User: A lone cysteine sits in a loop of this site, on a DUF2513 domain-containing protein from Bacillota.

The target sequence is: MKRDFDLIRNILLQIEASTSTNLTIGNFIELAPENILAYHIHLIYEAGFIEAYDITCIGNNYPMYQIQWLTNAGHDYLDAVRNDNIWKDTKDNLLKIGGSASLEVIKTIASNIALKIIGL

The starting minibinder, 70 residues long, is: QLSPEERRQRRLKFFRDQQASVKQEIDDFYDYFGSGAAPGPPSDEEQAELDKAIRHNAVLQAQIDEVEAQ

In silico complex, binder last:
Amino acid sequence: MKRDFDLIRNILLQIEASTSTNLTIGNFIELAPENILAYHIHLIYEAGFIEAYDITCIGNNYPMYQIQWLTNAGHDYLDAVRNDNIWKDTKDNLLKIGGSASLEVIKTIASNIALKIIGL
Amino acid sequence: QLSPEERRQRRLKFFRDQQASVKQEIDDFYDYFGSGAAPGPPSDEEQAELDKAIRHNAVLQAQIDEVEAQ
């Protein structure tokens, strides 16, 4: 499975918009198939972007999480990529370097675009 | 393009199907350790697995209740 950076951004946006500390994969089922969602939620957890409990049971084919909220790192990443125009330009720049990069590099690209918009 | 009610019903089905699976695992745990089939009491690891399943079931029930209240 390949990382879908639009899906990561959309999952983070939905976590931020929720007042519940009781989110699971079922809250995102309109975004992608279950296996794709489980993979991306695990990547978000591995990146340190969410606080969550591991609720994986024997019958689960994938790691399962009870998501509480975004971490400071999760908020910082989302703040860099949330703006639709910045995100579009970030993806355009990402394509110039092969269409994939680390989340830190993506955040840096987005932050540099934001600095240019404000004249810095 | 699902309607709001179609999305609600799809979400409820997802939570209920997951809960049925988790409840079966909890029942299987108690049947195994309560039936005398087990060589002894649950290990720390087996107890931790049960605790995760109990938490998962509680999370799913809260989600079902929230959606049903909408």

How do the two meet?

Expert: All structures and binding outcomes here are predictions from modeled complexes, not measurements. The cysteine, target Cys57, lies against Val22 and Glu25 on the binder's first helix and His56 on its second. Elsewhere, binder Phe14 covers a patch around target Ile25 and Ile29. Each candidate modifies the baseline, meaning the best binder so far.

User: What does Gln63Ala do on the second helix?

Expert: It is predicted to be advantageous and becomes the baseline. Gln63 hydrogen-bonds to target Thr24, Asn27 and the Asn22 backbone, whereas alanine only grazes Asn22. However, binder Arg11 gains packing and a hydrogen bond at target Asn27, and binder Glu49 meets target Ile58. The smaller side chain may let the helices settle better.

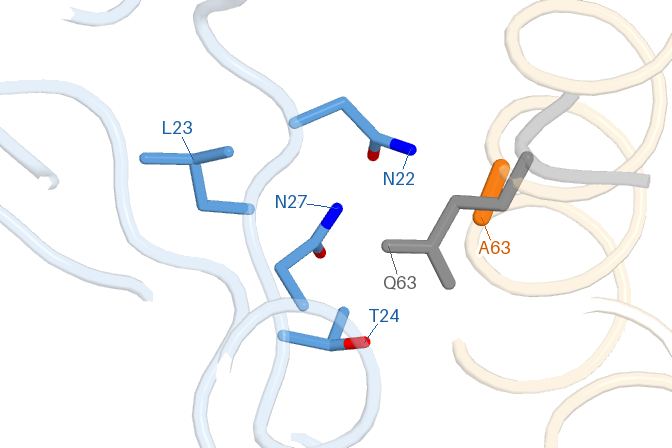
Gln63Ala is shown with the old side chain gray, the new one orange, and target Asn22, Thr24 and Asn27 blue. Throughout, dashed lines are the polar contacts of just the one model drawn; the description keeps to bonds found in a majority of the models.

User: And Lys52Phe, on the same helix?

Expert: The calculation strongly disfavors it. Lys52 only skims the target from Asp54 to Cys57, and with phenylalanine the binder has no reliable placement. A rigid aromatic ring may fit poorly beside this loop.

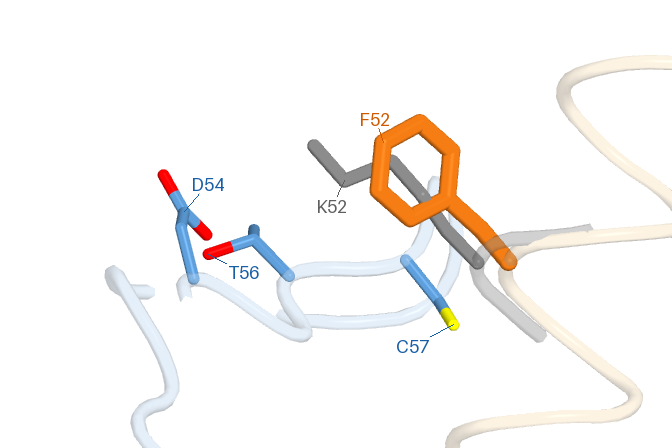
Lys52Phe is shown beside target Asp54, Thr56 and Cys57.

User: What about Val22Phe with His56Ile, one on each helix?

Expert: That pair is a large predicted loss. Both original residues touch target Cys57, and His56 also packs against target Ile55 and Met64 while hydrogen-bonding to the Ile55 backbone. No convincing complex emerges. Isoleucine's side chain cannot hydrogen-bond and phenylalanine may crowd the loop, so either could be responsible.

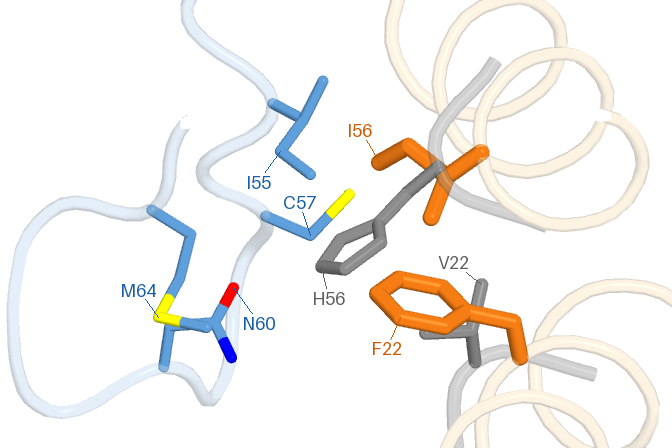
His56Ile and Val22Phe appear with target Ile55, Cys57 and Met64.

User: How do Pro4Arg, Lys52Phe, Arg55Ser and His56Gln fare together?

Expert: They are computed to be highly unfavorable. Pro4, early in the first helix, has no lasting contact, but Arg55 rests against target Tyr53 and Ile55 and hydrogen-bonds to target Gln66. Its replacement comes with the loss of His56, and the binding mode becomes uncertain. Since Lys52Phe does that alone, the other changes cannot be judged.

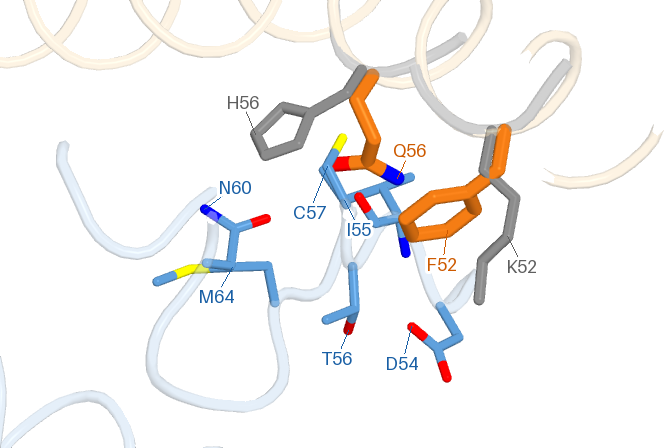
His56Gln and Lys52Phe are overlaid on the baseline pose near target Ile55, Cys57 and Met64.

User: What happens with Phe14Leu on the first helix and Val59Leu on the second?

Expert: They are predicted to be very damaging. Phe14 spans target Ile25, Gly26, Ile29 and Glu34. Val59 touches target Ile55 and Gln66, and its backbone hydrogen-bonds to target Asn22. The leucines preserve hydrophobicity yet give no dependable pose, suggesting that shape matters at one or both positions.

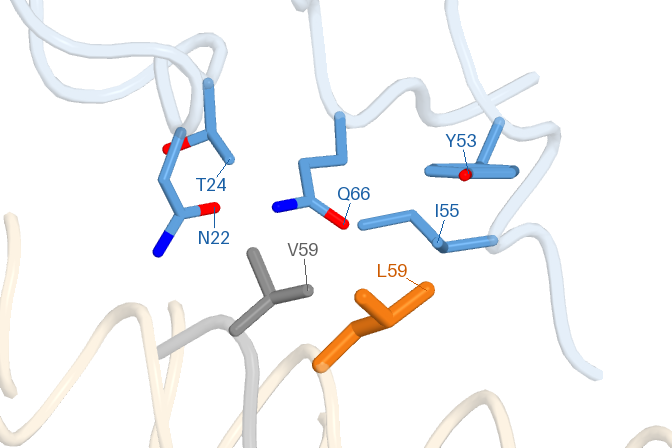
Val59Leu is drawn among target Asn22, Ile55 and Gln66.

User: And Glu25Gln with Lys52Leu?

Expert: This is a predicted gain, and both changes enter the baseline. Glu25 packs against target Ile58 and hydrogen-bonds to the backbones of Ile58 and Gly59; glutamine keeps only the Gly59 bond. Leu52, like lysine, hardly reaches the target. Two charges disappear beside the loop, but the contacts do not explain the gain.

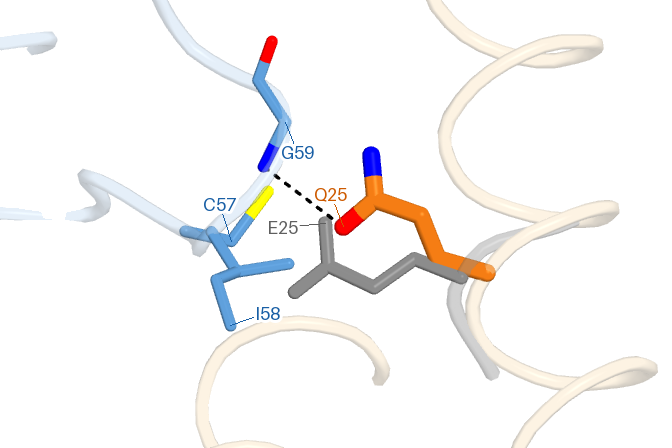
Glu25Gln is shown beside target Cys57, Ile58 and Gly59.

User: What about Arg10Met and Phe15Tyr on the first helix, with Glu49Phe and Glu66Asp on the second?

Expert: The set is strongly disfavored by the calculation. Met10 packs more closely than arginine against target Ile29 and Glu30, and Phe49 firms up a faint contact with target Ile58. Tyr15 stays on target Gly26 and adds hydrogen bonds to Thr24 and Asn27, while the shorter Asp66 loses the bond to target Ser20. That loss or the cost of burying a hydroxyl might outweigh the added contacts.

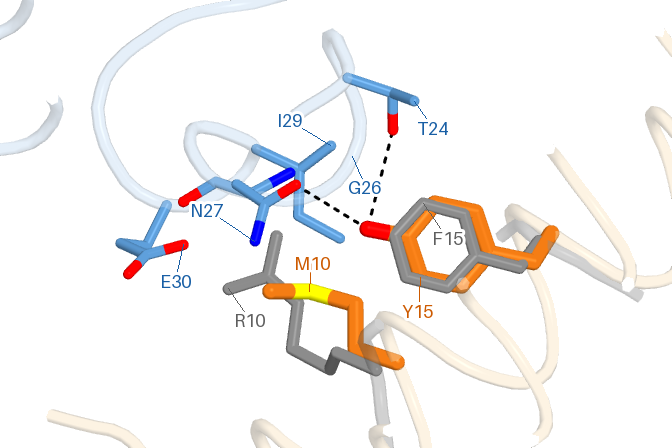
Phe15Tyr and Arg10Met appear with target Thr24, Gly26, Asn27, Ile29 and Glu30.

User: How about Phe15Leu, Gln18Ser and Gln25Val on the first helix, plus Leu52Lys?

Expert: The combination is computed to be favorable and is carried forward. Val25 trades the hydrogen bond to target Gly59 for packing against Ile58, and binder Val22 and Ala53 gain contact with target Cys57. Leu15 eases off target Gly26 as binder Arg11 shifts there from target Ile29. Ser18 gives up faint contacts, and Lys52 remains peripheral. Better nonpolar packing around the cysteine loop is a plausible reason, though no change is isolated.

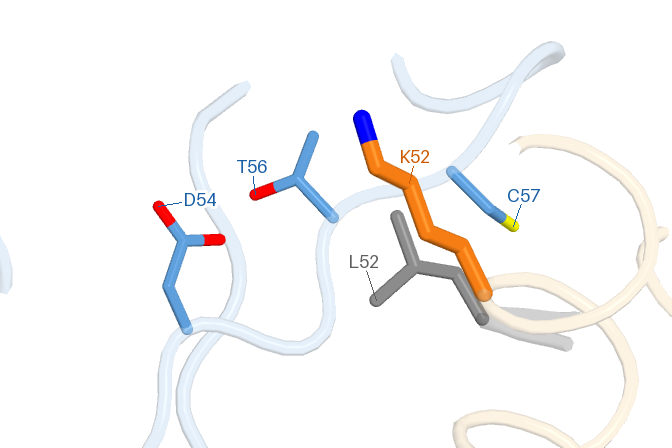
Leu52Lys is drawn near target Asp54, Thr56 and Cys57.

User: What comes of Val25Glu with the second-helix changes Leu50Asn, Ala53Leu and Ala63Glu?

Expert: A large loss is predicted. Glu25 gives up valine's packing against target Ile58, and binder Val22 leaves target Cys57, although Leu53 stays there. Position 50 has no stable contact either way. Glu63 reaches further than alanine, meeting target Leu23 and hydrogen-bonding to Thr24. Such bonds may not repay weaker loop packing and the cost of drawing a charge out of water.

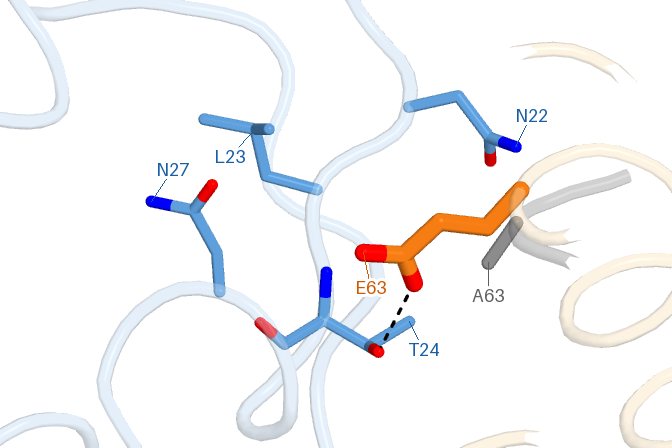
Ala63Glu is shown with target Asn22, Leu23, Thr24 and Asn27.

User: And Phe14Arg with His56Leu?

Expert: These are predicted to be severely damaging. A charged side chain replaces the ring over target Ile25 and Ile29, and leucine cannot reproduce histidine's hydrogen bonds, now to target Asn60 as well as the Ile55 backbone. Either could explain why the binder finds no clear position.

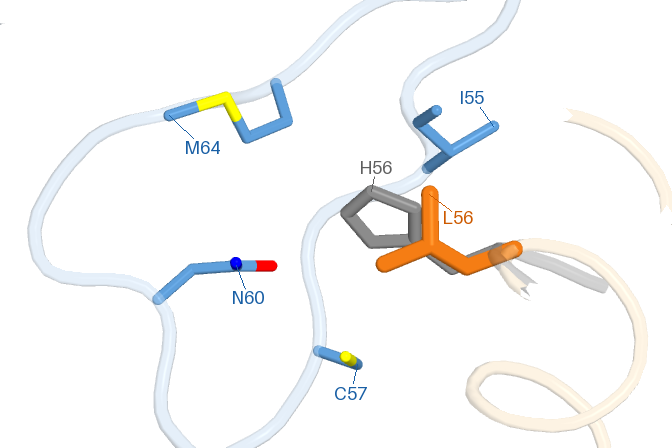
His56Leu is superimposed on the baseline pose beside target Ile55, Cys57, Asn60 and Met64.

User: What do Ala53Trp and Ala62Tyr do on the second helix?

Expert: The calculation heavily disfavors them. Ala53 sits against target Cys57, and Ala62 brushes target Asn22. With both enlarged, no trustworthy complex is modeled, perhaps because at least one ring has too little room.

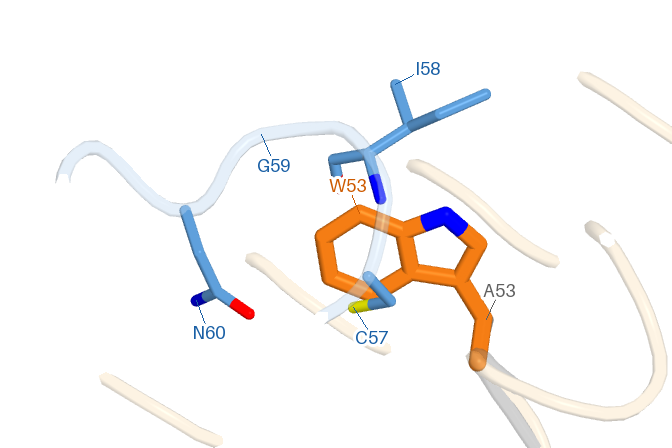
Ala53Trp is overlaid on the baseline pose along target Cys57 to Asn60.

User: How does the candidate with Val25Gln, Glu49Tyr, Lys52Pro and Ala53Leu compare?

Expert: It is computed to be unfavorable. Gln25 and Tyr49 both retain packing against target Ile58, and Gln25 adds a hydrogen bond to its backbone. Pro52 lies closer than lysine to target Cys57, while Leu53 extends from Cys57 to Ile58. However, binder Val22 loses target Cys57, and binder Arg11 moves from target Gly26 to Ile29. The new contacts may displace better ones, and proline may strain the helix.

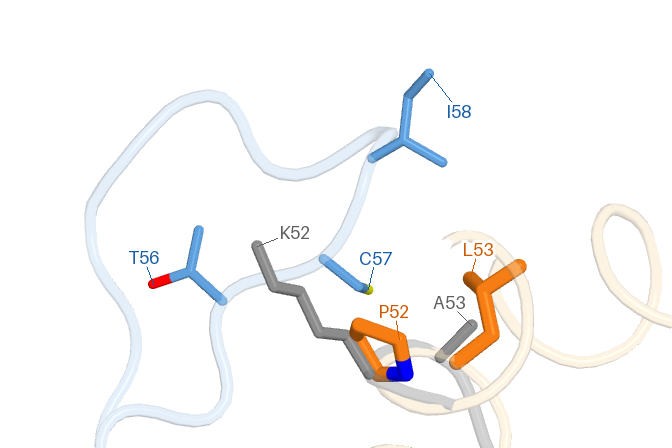
Lys52Pro and Ala53Leu appear beside target Thr56, Cys57 and Ile58.

User: What about Arg11Ile, Phe14Met, Lys52Phe and Ala62His?

Expert: Together they bring a large predicted loss. Arg11, on the first helix, lies along target Gly26 and Asn27, hydrogen-bonds to the Gly26 backbone and forms a salt bridge with Glu30. Isoleucine can supply neither polar interaction, Met14 lacks the ring, and His62 adds bulk near target Asn22. The pose is unresolved, although Lys52Phe alone could account for that.

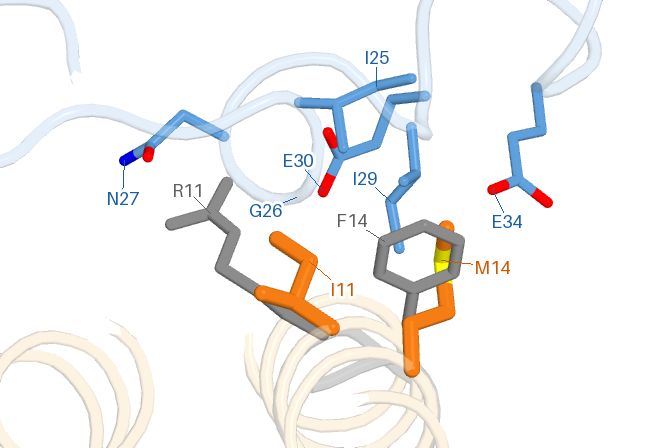
Phe14Met and Arg11Ile are placed on the baseline pose near target Ile25, Gly26, Ile29 and Glu30.

User: And Arg11Glu, Phe14Tyr, Ala53Ser and Val59Met?

Expert: This set is predicted to be highly damaging, with no credible docking arrangement. Glu11 would put a negative charge near target Glu30, arginine's former partner. Tyr14 and Ser53 add hydroxyls where nonpolar side chains meet target Ile29 and Cys57, respectively, and Met59 adds length near target Ile55. Charge repulsion is one possible cause among several.

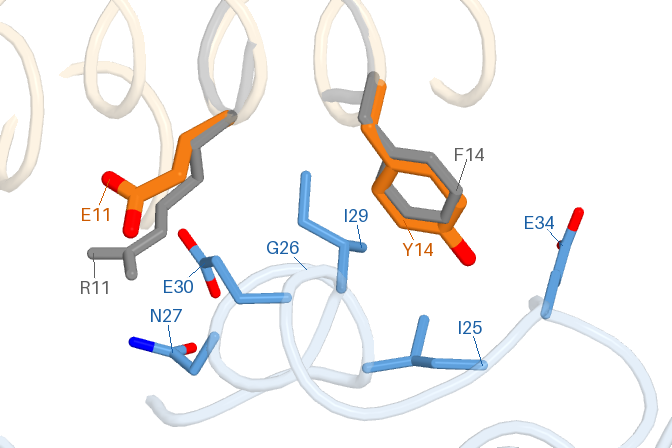
Phe14Tyr and Arg11Glu are overlaid on the baseline pose with target Gly26, Ile29, Glu30 and Glu34.

User: What is the result of Ser18Glu, Val25Glu, Ala63Gln and Val67Thr?

Expert: They are strongly disfavored by the calculation, which cannot place the binder reliably. Ser18 and Val67, the latter near the end of the second helix, have no persistent contacts to lose. Glu25 replaces the valine against target Ile58, and Gln63 restores bulk near target Thr24. Those two reversals may contribute, since both undo parts of earlier gains.

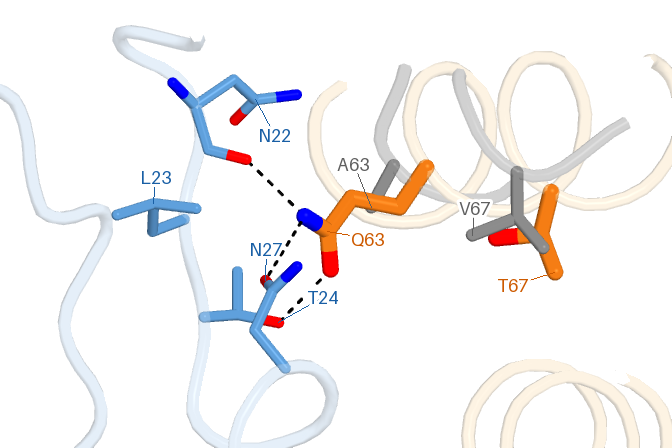
Ala63Gln and Val67Thr are drawn with target Asn22, Thr24 and Asn27.

User: What about just Glu49Tyr and Ala53Leu?

Expert: The pair is computed to be very unfavorable. Glu49 rests on target Ile58 and Ala53 on target Cys57, and enlarging both leaves no well-defined complex. Crowding is possible, but both changes keep a pose when accompanied by Val25Gln and Lys52Pro, so their effect appears to depend on context.

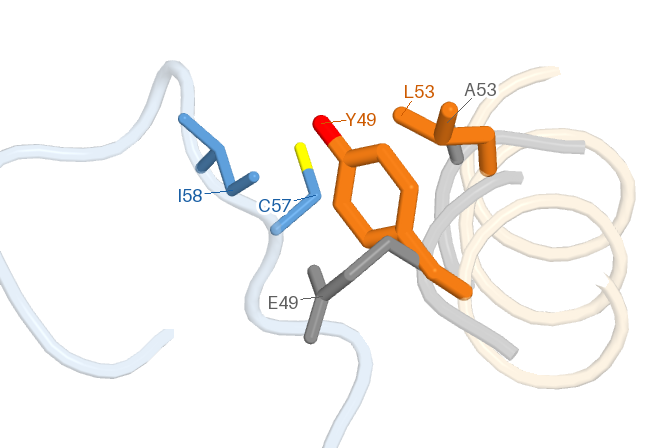
Glu49Tyr and Ala53Leu are shown beside target Cys57 and Ile58.

User: How do Arg7Leu, Arg11Lys and Phe14Ala on the first helix fare with Lys52Arg?

Expert: They amount to a large predicted loss. Leu7 retains contact with target Glu30, and Arg52 stays peripheral. Lys11 touches target Asn27 and Ile29 but lacks arginine's salt bridge and hydrogen bond, while Ala14 scarcely reaches the patch phenylalanine covers. Binder His56 also slips off target Cys57. New contacts elsewhere, including at target Asn22, apparently cannot compensate.

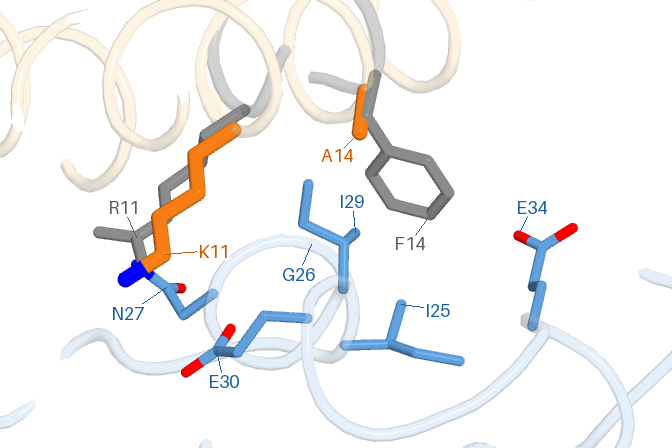
Arg11Lys and Phe14Ala appear with target Gly26, Asn27, Ile29 and Glu30.

User: And Arg7Tyr, Val22Tyr, Val25Trp and Lys52Leu?

Expert: They are predicted to be severely damaging, leaving the binder's placement uncertain. Aromatic rings replace Arg7 beside target Glu30 and the compact valines against target Cys57 and Ile58. Leu52 appears in an earlier favored candidate, so crowding by the rings seems the likelier explanation.

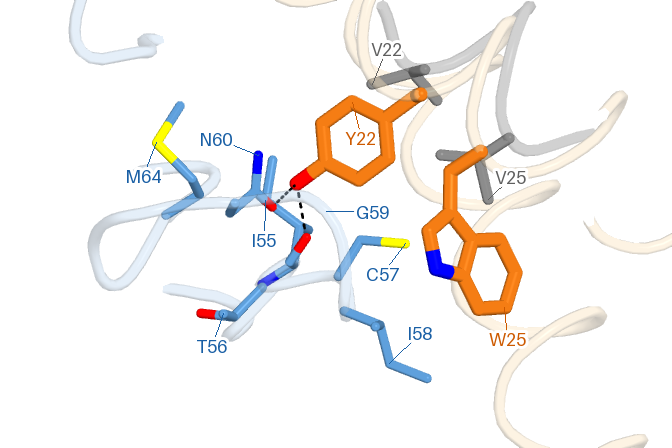
Val22Tyr and Val25Trp are drawn near target Ile55, Cys57, Ile58 and Met64.

User: Which design comes out best, and what does this target want?

Expert: The best carries Phe15Leu, Gln18Ser, Glu25Val and Gln63Ala, a large predicted gain over the start, with a confidently modeled interface.

Its sequence is: QLSPEERRQRRLKFLRDSQASVKQVIDDFYDYFGSGAAPGPPSDEEQAELDKAIRHNAVLQAAIDEVEAQ

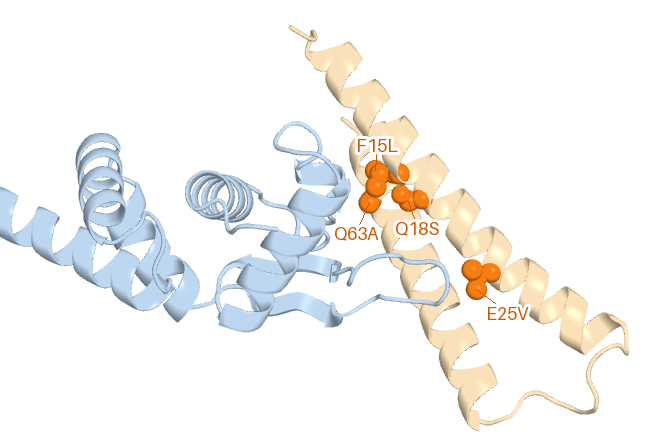
The whole final complex shows the target pale blue, the binder pale orange, and side chains that differ from the start as orange spheres.

The predictions favor a binder that holds two patches. At one, binder Phe14 lays a nonpolar ring over target Ile25, Gly26 and Ile29, while binder Arg11 links the target's Gly26 backbone and Glu30. At the other, binder His56 combines packing with hydrogen bonds to the cysteine loop. Compact nonpolar side chains surround that loop, with binder Val22 and Ala53 against target Cys57 and binder Val25 joining Glu49 against target Ile58. Further along the second helix, Val59 packs against target Ile55 and Gln66, Glu66 hydrogen-bonds to target Ser20, and alanine is preferred to glutamine at position 63.

The predictions disfavor phenylalanine at binder position 52. They also disfavor candidates that enlarge Val22 or Ala53 or replace Arg11, Phe14, His56 or Val59, although that evidence comes from combined changes. Overall, they favor preserving the fit at both patches over adding bulk or hydrogen bonds.